The binder covers a mostly helical face of a PIN domain-containing protein, where nonpolar and aromatic side chains lie among lysines and arginines. The starting minibinder lays its first helix across this face, with further contacts from the following loop and from helices 2 and 3. All structures and binding effects described here are computed, not measured.

Target sequence: MKIFVDANVLIAVLNKQYPLFPYAARVLSLSDKNGFQVYTSPICLAIAFYFSEKRSGTQLAKNKIGILSEKLKITTTDQNIVKLTSENPAIHDFEDGLEYYSAIQSDCKVIITEDLNDFYFSEIPVYNCNTFISNLNA

Starting binder sequence: DEEEEEEEARRDLLIYFRFLLWLLRSIFPEDDDEDEDFYRLLEEALERFIEALENGEGSAAEIERAFERVLEEIEREIEERRQ

Modelled complex:
């Protein structure tokens, strides 16, 4: 099962943000579970680096991202994704469109984010970390 | 059936706890912020829960409830520190 995680999930782990941190880490731990692949985008990693750098400084933030990314699959953004985003009249935030279509192109089945309203246009399910984990355990 | 579900639940907790322990040891240096003592408490609890899971001690449900109590305590202590 391919799942896409938004930048705010990565930030919660990298900055150990309570109370979200343990639930965000549980989502990312699925990267070690057979039958799951955890995806994110280069844009999400850049955003997560920005917030990690503010807390830890440049060198440690680079190291943390490098180590964490070894557990992740990375989406790509190409000309088709840019075109799909620019042509979708429901998408108001261009970055969110790029993330969404990069997840679709990688065949992700769900999007995990703490801001569900960012992906109001999504045709695949969107969950926060707690809801997603609860649905898996049901 | 129920035994297989219990084994799967225990294995899923083990994957999670090992990943969380790996984060604490590999990504976060011991002295990276003021909440270091809470992360050390979490690390010690994870070591005990992983050992219990590996030794077949306790049910997955009991271990998960015990872990949730540790998280609630950490969250409570962090909130008190903010005040």
């Amino acid at each position: 099962m391919k799942i896409f995680v938004d930048a705010n999930v990565l930030i919660a782990v990298l900055n150990k943000q309570y109370p979200l941190f343990p639930y965000a880490a549980r989502v990312l731990s699925l990267s070690d579970k057979n039958g799951f692949q955890v995806y994110t985008s280069p844009i999400c990693l850049a955003i997560a680096f920005y917030f990690s750098e503010k807390r830890s400084g440049t060198q440690l933030a680079k190291n943390k991202i490098g180590i964490l990314s070894e557990k992740l699959k990375i989406t790509t953004t190409d000309q088709n994704i840019v075109k799909l985003t620019s042509e979708n009249p429901a998408i108001h935030d261009f970055e969110d469109g790029l993330e969404y279509y990069s997840a679709i192109q990688s065949d992700c089945k769900v999007i995990i984010t703490e801001d569900l309203n960012d992906f109001y246009f999504s045709e695949i399910p969107v969950y926060n970390c707690n809801t997603f984990i609860s649905n898996l355990n049901a | 059936d129920e035994e297989e579900e219990e084994e799967e639940a225990r294995r899923d907790l083990l994957i999670y706890f090992r990943f969380l322990l790996w984060l604490l040891r590999s990504i976060f240096p011991e002295d990276d912020d003021e909440d270091e003592d809470f992360y050390r408490l979490l690390e010690e609890a994870l070591e005990r829960f992983i050992e219990a899971l590996e030794n077949g001690e306790g049910s997955a449900a009991e271990i998960e409830r015990a872990f949730e109590r540790v998280l609630e305590e950490i969250e409570r202590e962090i909130e008190e520190r903010r005040q």

Each round mutates the parent, meaning the best binder so far.

## Round 1: L20K and S26N

In binder helix 1, Leu20 rests against target Phe21, while Ser26 grazes target Ile67. Predicted binding verdict on the pair: greatly worsened. The parent stays.

Lys20 only skims target Phe21, Pro22 and Ala25, and Asn26 remains marginal. Putting a charge against this nonpolar patch is the likelier cause.

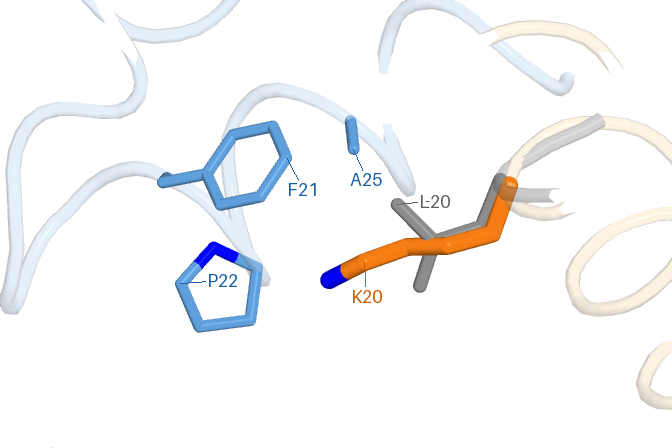
L20K near target Phe21, Pro22 and Ala25, with the old side chain gray, the new one orange and target residues blue. Dashes in these pictures mark polar contacts in a single prediction; a bond that most other predictions lack is treated as absent in the text.

## Round 2: L20E and E75N

Binder Leu20 contacts target Phe21, and Glu75 in helix 3 contacts target Pro19. From what the model says, these mutations likely diminish binding, and neither is kept.

Both new side chains retain those partners, but binder Tyr39 loses its hydrogen bond to the target Lys16 backbone. A carboxylate probably suits the Phe21 ring less well than leucine does.

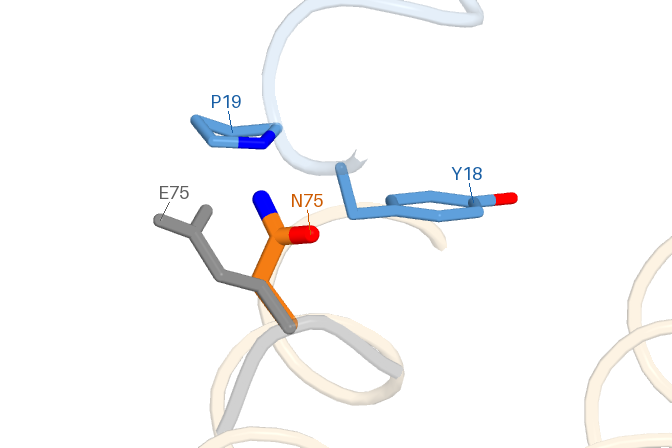
E75N beside target Tyr18 and Pro19.

## Round 3: F19Q and L23N

In helix 1, binder Phe19 lies against target Leu28, Ser29 and Lys71, and binder Leu23 against target Val13. Modelled binding after these mutations is far worse than that of the parent, which stands.

The binder can no longer be placed reliably, so its contacts are unknown. The polar amides presumably disrupt a hydrophobic anchor.

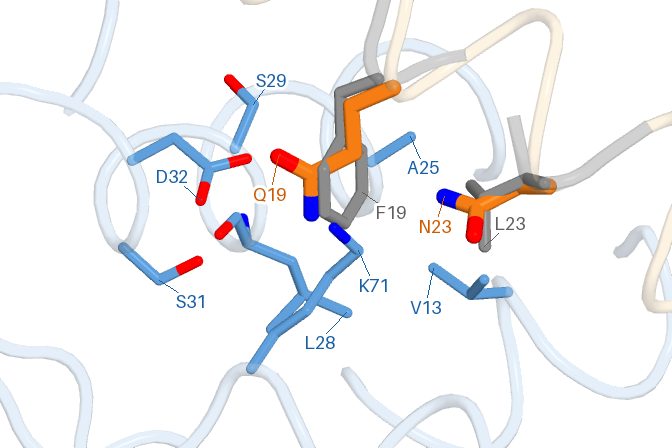
F19Q and L23N with target Val13, Leu28, Ser29 and Lys71.

## Round 4: Y39R and L71M

Binder Tyr39 in helix 2 touches target Lys16 and Tyr18 and hydrogen-bonds to the Lys16 backbone. Binder Leu71 in helix 3 meets target Pro22. If the binder takes on both mutations, its engagement is predicted to be preserved. The parent is unchanged.

Arg39 finds no stable partner, while Met71 reaches target Tyr18 as well as Pro22. Either the tyrosine's contacts are dispensable or methionine offsets their loss.

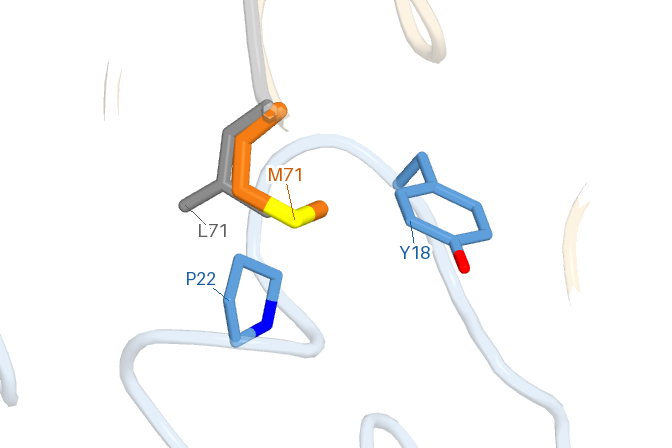
L71M beside target Tyr18 and Pro22.

## Round 5: L23Y and E75L

Binder Leu23 and Glu75 touch target Val13 and Pro19, respectively. Bottom line from the model: binding essentially unaffected, and neither mutation carries forward.

Tyr23 contacts target Val13 and Phe21 and hydrogen-bonds to the Val13 and Leu14 backbone. Leu75 shifts to target Tyr18. Binder Ile27 loses target Ile67 and Leu68, which may cancel these gains.

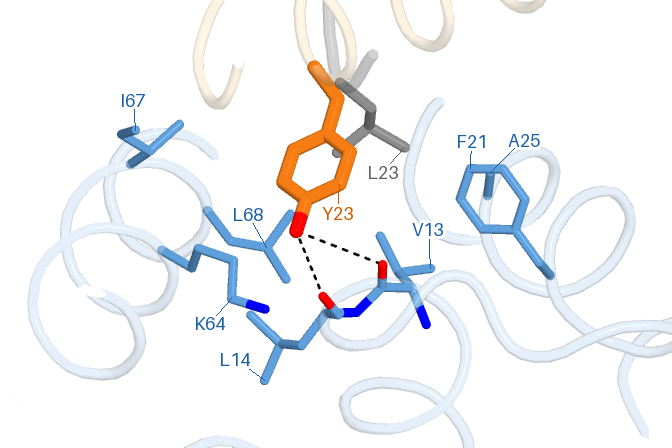
L23Y among target Val13, Leu14 and Phe21.

## Round 6: I27V and Y39W

Binder Ile27, ending helix 1, touches target Lys64, Ile67 and Leu68; binder Tyr39 engages target Lys16 and Tyr18. Predicted binding verdict: improved. Both mutations enter the parent.

Trp39 gives up the backbone hydrogen bond but extends to target Phe21. Val27 releases target Leu68, which binder Trp22 picks up. The broader ring plausibly buries more nonpolar surface, though neither mutation is tested alone.

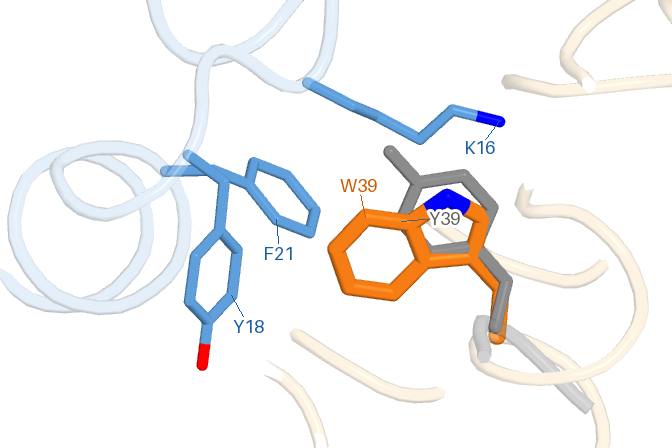
Y39W beside target Lys16, Tyr18 and Phe21.

## Round 7: Y16E and F28N

Binder Tyr16 in helix 1 leans on target Arg26 and hydrogen-bonds to the target Pro22 backbone. Phe28, in the binder loop, touches target Val13, Leu14, Lys16, Phe21 and Lys64. The model says the pair likely diminishes binding sharply, so it is dropped.

Glu16 forms a salt bridge with target Arg26, and Asn28 hydrogen-bonds to target Lys64 and the Leu14 backbone. These polar links apparently cannot repay the loss of both rings.

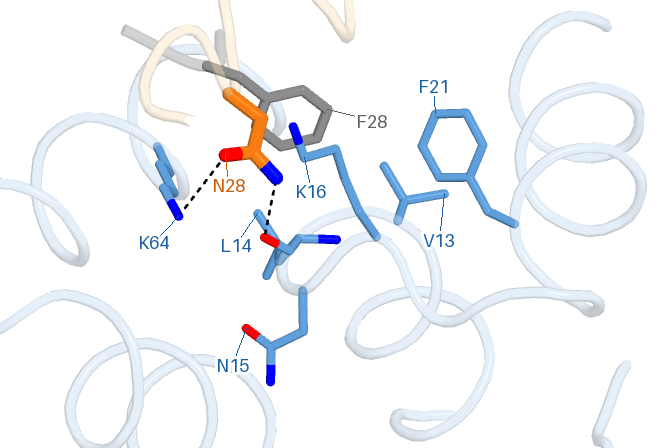
F28N among target Val13, Leu14, Lys16, Phe21 and Lys64.

## Round 8: Y16F and L20Q

Binder Tyr16 bonds to the target Pro22 backbone, and binder Leu20 covers target Phe21. Computed binding after these mutations falls far below that of the parent, which is retained.

Phe16 touches target Ala25 and Arg26 but has no hydroxyl for the hydrogen bond. Gln20 stays against target Phe21. A polar residue at position 20 again accompanies a decline, although the missing bond could contribute.

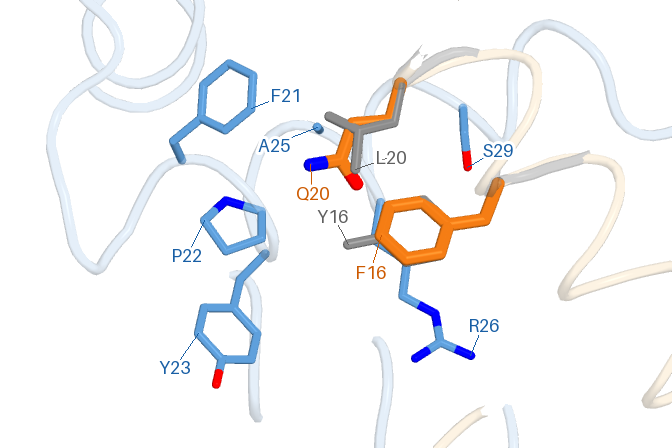
Y16F and L20Q near target Phe21, Pro22, Ala25 and Arg26.

## Round 9: E47R and E75Q

Binder Glu47 in helix 2 has no lasting target contact, and binder Glu75 now lies against target Tyr18. With both mutations, engagement is expected to be preserved. The parent stays.

Arg47 also lacks a partner, and Gln75 keeps target Tyr18, suggesting that neither acidic charge matters much.

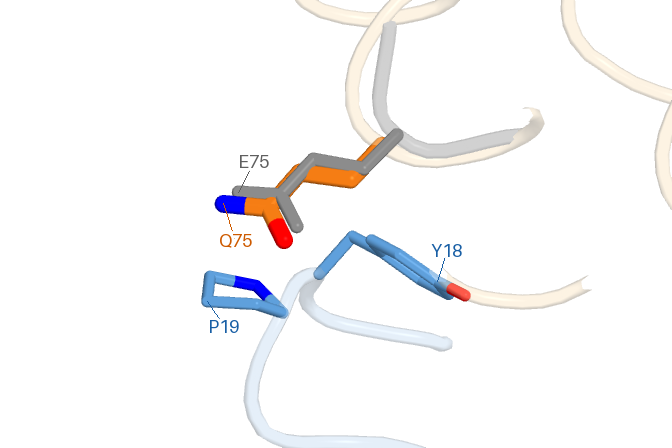
E75Q beside target Tyr18 and Pro19.

## Round 10: I15Y and V27D

In helix 1, binder Ile15 touches target Asp32 and Lys33, and binder Val27 touches target Lys64 and Ile67. Bottom line on this pair: much poorer predicted binding, and no change of parent.

Tyr15 keeps only target Asp32, Asp27 moves to target Leu60, and binder Phe28 leaves target Val13 and Leu14. Aspartate is costly to bury and may displace the helix end, but the bulkier tyrosine could share the blame.

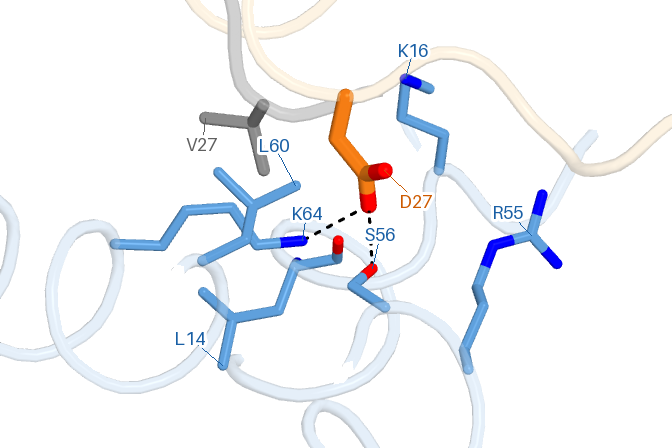
V27D near target Leu60 and Lys64, with the old binder laid onto the new pose.

## Round 11: F19L and L23R

Binder Phe19 meets target Leu28, Ser29 and Lys71, and binder Leu23 meets target Val13. Computed binding verdict: greatly worsened. Both mutations are discarded.

As in round 3, no dependable bound arrangement emerges. Shrinking position 19 while bringing a charge toward target Val13 probably undermines the nonpolar center of the interface.

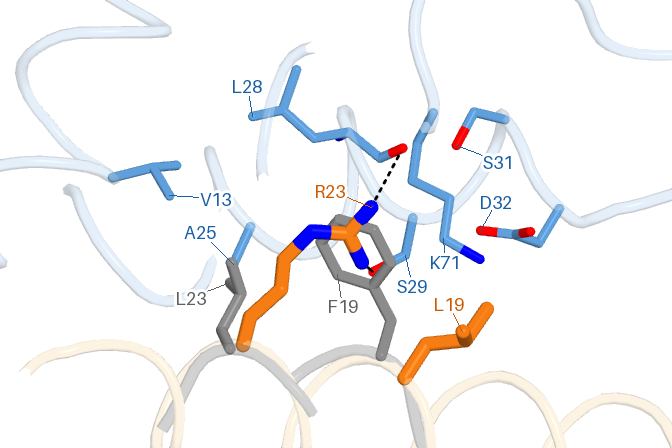
F19L and L23R with target Val13, Leu28, Ser29 and Lys71.

## Round 12: F19Y and L71I

Binder Phe19 sits against target Leu28, Ser29 and Lys71. Binder Leu71 touches target Pro22 and makes a backbone hydrogen bond to target Tyr18. According to the model, the pair likely has little effect on binding, so the parent stands.

Tyr19 keeps the same partners, consistent with an aromatic ring being what fits here. Ile71 only brushes target Pro22, at little apparent cost.

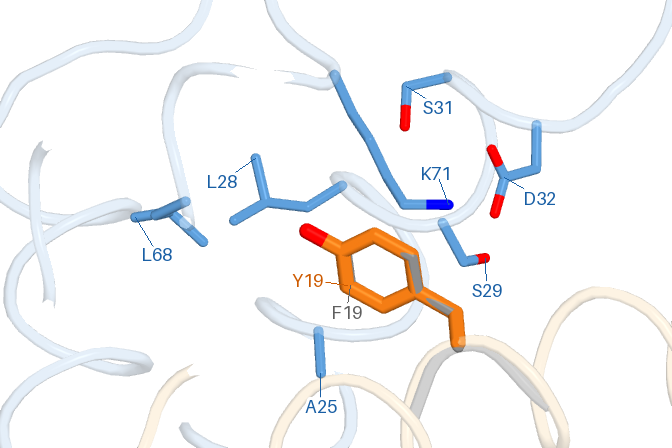
F19Y among target Leu28, Ser29 and Lys71.

## Round 13: Y16W and F38I

Binder Tyr16 engages target Arg26 and the Pro22 backbone, while Phe38 in binder helix 2 has no consistent target contact. Predicted binding after these mutations is better than that of the parent. Both carry forward.

Trp16 keeps the hydrogen bond and spreads over target Pro22, Tyr23 and Arg26. Binder Ile15, Phe19 and Leu20 gain target Ser29, Ala25 and Pro22, respectively. The indole may seat helix 1 more snugly, though Ile38, still off the interface, could act indirectly.

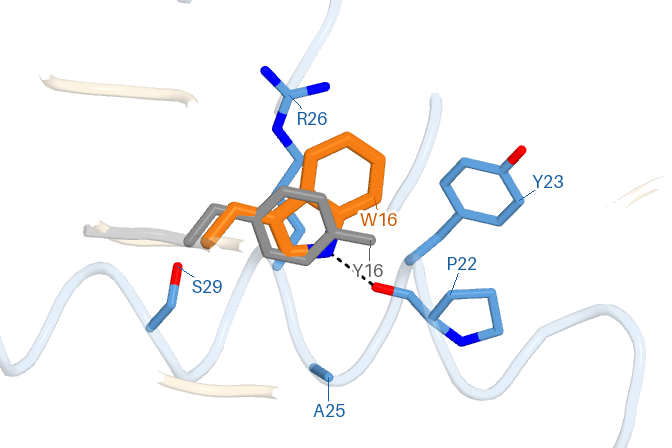
Y16W beside target Pro22, Tyr23 and Arg26.

## Round 14: L20F and S26E

Binder Leu20 now covers target Phe21, Pro22 and Ala25, and binder Ser26 grazes target Ile67. If the binder takes on these mutations, its modelled engagement will likely be preserved. Neither is adopted.

Phe20 covers the same patch, and Glu26 stays peripheral. Position 20 seems to need nonpolar character more than a particular shape.

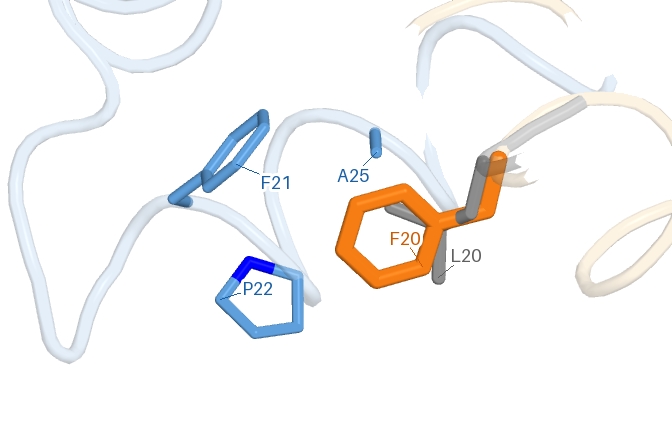
L20F near target Phe21, Pro22 and Ala25.

## Round 15: I15R and W16Q

Binder Ile15 contacts target Ser29, Asp32 and Lys33; binder Trp16 spans target Pro22, Tyr23 and Arg26. The predicted bottom line is far poorer binding, and the parent remains.

Arg15 hydrogen-bonds to target Ser29 but brings its positive charge close to target Lys33. Gln16 hydrogen-bonds to target Arg26 yet loses Pro22 and Tyr23. Repulsion and lost ring packing are both plausible causes.

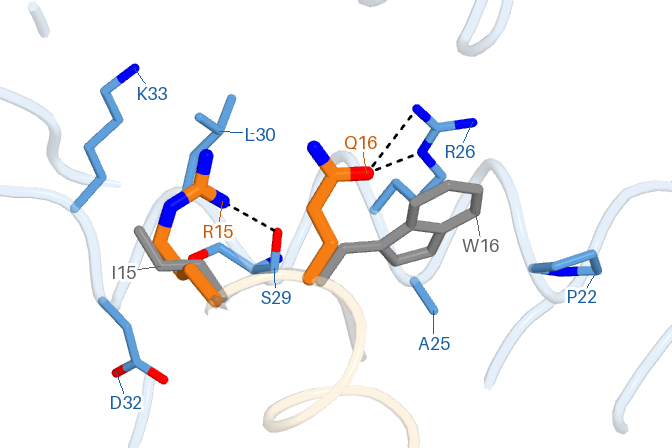
I15R and W16Q near target Pro22, Arg26, Ser29, Asp32 and Lys33.

## Round 16: W16Y and L20F

Binder Trp16 and Leu20 together cover target Phe21, Pro22, Tyr23, Ala25 and Arg26. Modelled binding verdict: steady, leaving the parent in place.

Tyr16 holds the backbone hydrogen bond and touches target Ala25 and Arg26, while Phe20 keeps leucine's partners. Restoring tyrosine costs little in this setting, which cautions against crediting round 13 to tryptophan alone.

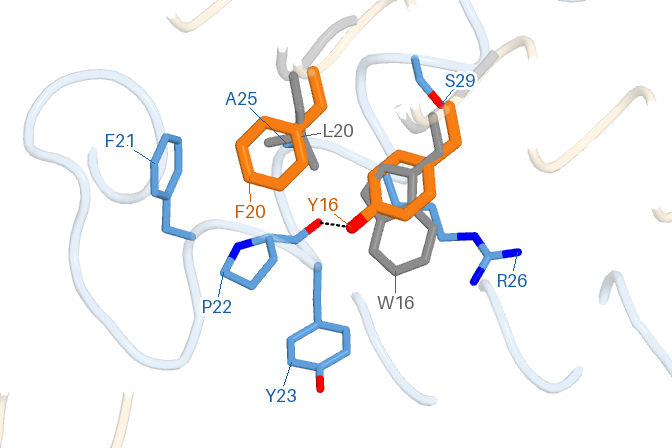
W16Y and L20F near target Phe21, Pro22, Ala25 and Arg26.

## Round 17: F28N and I78L

Binder Phe28 nestles among target Val13, Leu14, Lys16, Phe21 and Lys64, and Ile78 in binder helix 3 touches target Tyr18. From what the model says, the pair likely leaves binding about the same. The parent is kept.

Asn28 hydrogen-bonds to target Lys64 and the Val13 backbone, and Leu78 retains target Tyr18. Tolerance of F28N here points toward Y16E as the main problem in round 7, although the parents differ.

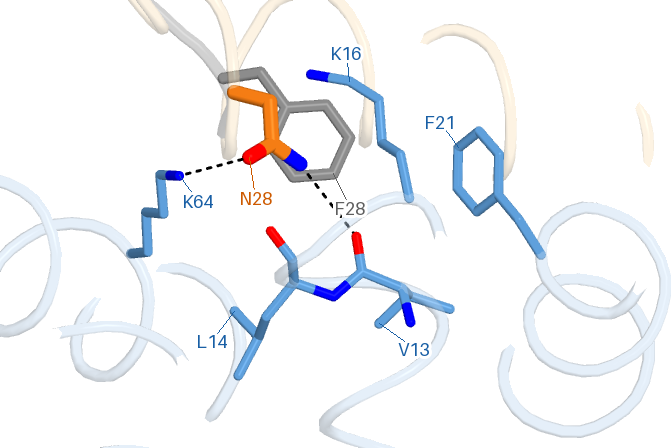
F28N among target Val13, Leu14, Lys16, Phe21 and Lys64.

## Round 18: W16F and L20F

Binder Trp16 hydrogen-bonds to the target Pro22 backbone, and binder Leu20 rests on target Phe21, Pro22 and Ala25. Expected binding after these mutations is on par with that of the parent, which stays.

Phe16 loses the bond but contacts target Ala25, Arg26 and Ser29, and Phe20 covers leucine's patch. The bond therefore looks dispensable, making L20Q the likelier culprit in round 8.

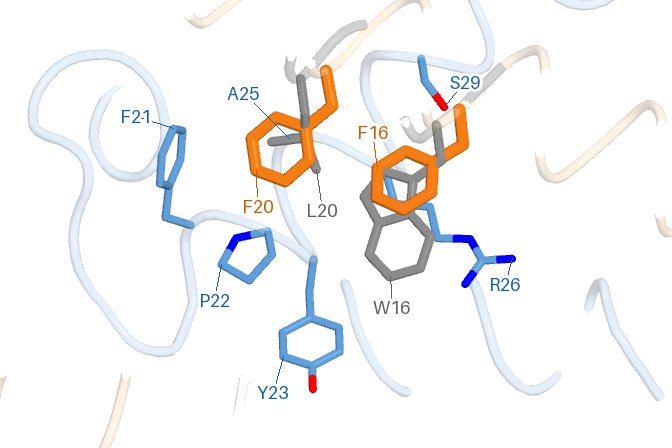
W16F and L20F near target Phe21, Pro22, Ala25, Arg26 and Ser29.

## The resulting design

The best design is the one from round 13. It carries Y16W, I27V, F38I and Y39W and is predicted to bind better than the starting binder, with a confidently modelled interface.

Final binder sequence: DEEEEEEEARRDLLIWFRFLLWLLRSVFPEDDDEDEDIWRLLEEALERFIEALENGEGSAAEIERAFERVLEEIEREIEERRQ

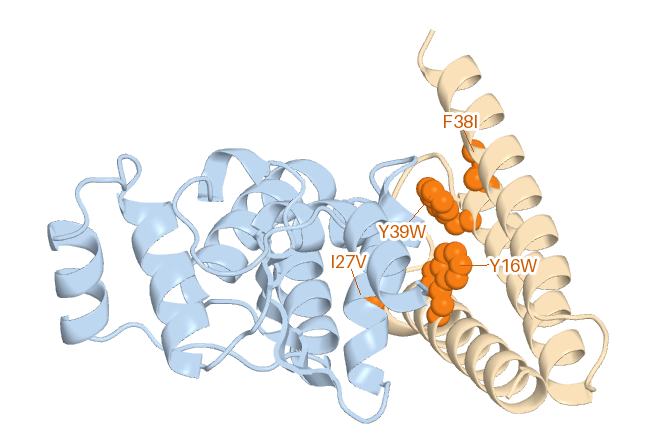
The whole final complex, with the target pale blue, the binder pale orange and side chains that differ from the start as orange spheres.

## What the target wants

The predictions favor a hydrophobic face on binder helix 1. That means an aromatic ring at position 16 against target Arg26, leucine or phenylalanine at 20 over target Phe21, phenylalanine or tyrosine at 19 by target Leu28, and leucine or tyrosine at 23 by target Val13. Binder Ile15, Val27 and Trp39 extend this surface in the best design. Around it, binder Glu8, Asp12, Asp32, Asp33 and Glu64 pair with target lysines and arginine side chains, though these salt bridges go untested. Binder positions 26, 28, 47, 71, 75 and 78 each tolerate at least one substitution.

The predictions disfavor charged or amide side chains at binder positions 15, 16, 19, 20, 23 and 27, even where they form new hydrogen bonds or salt bridges. Because the mutations come in pairs, this advice is firmest at positions 16 and 20, where several variants agree.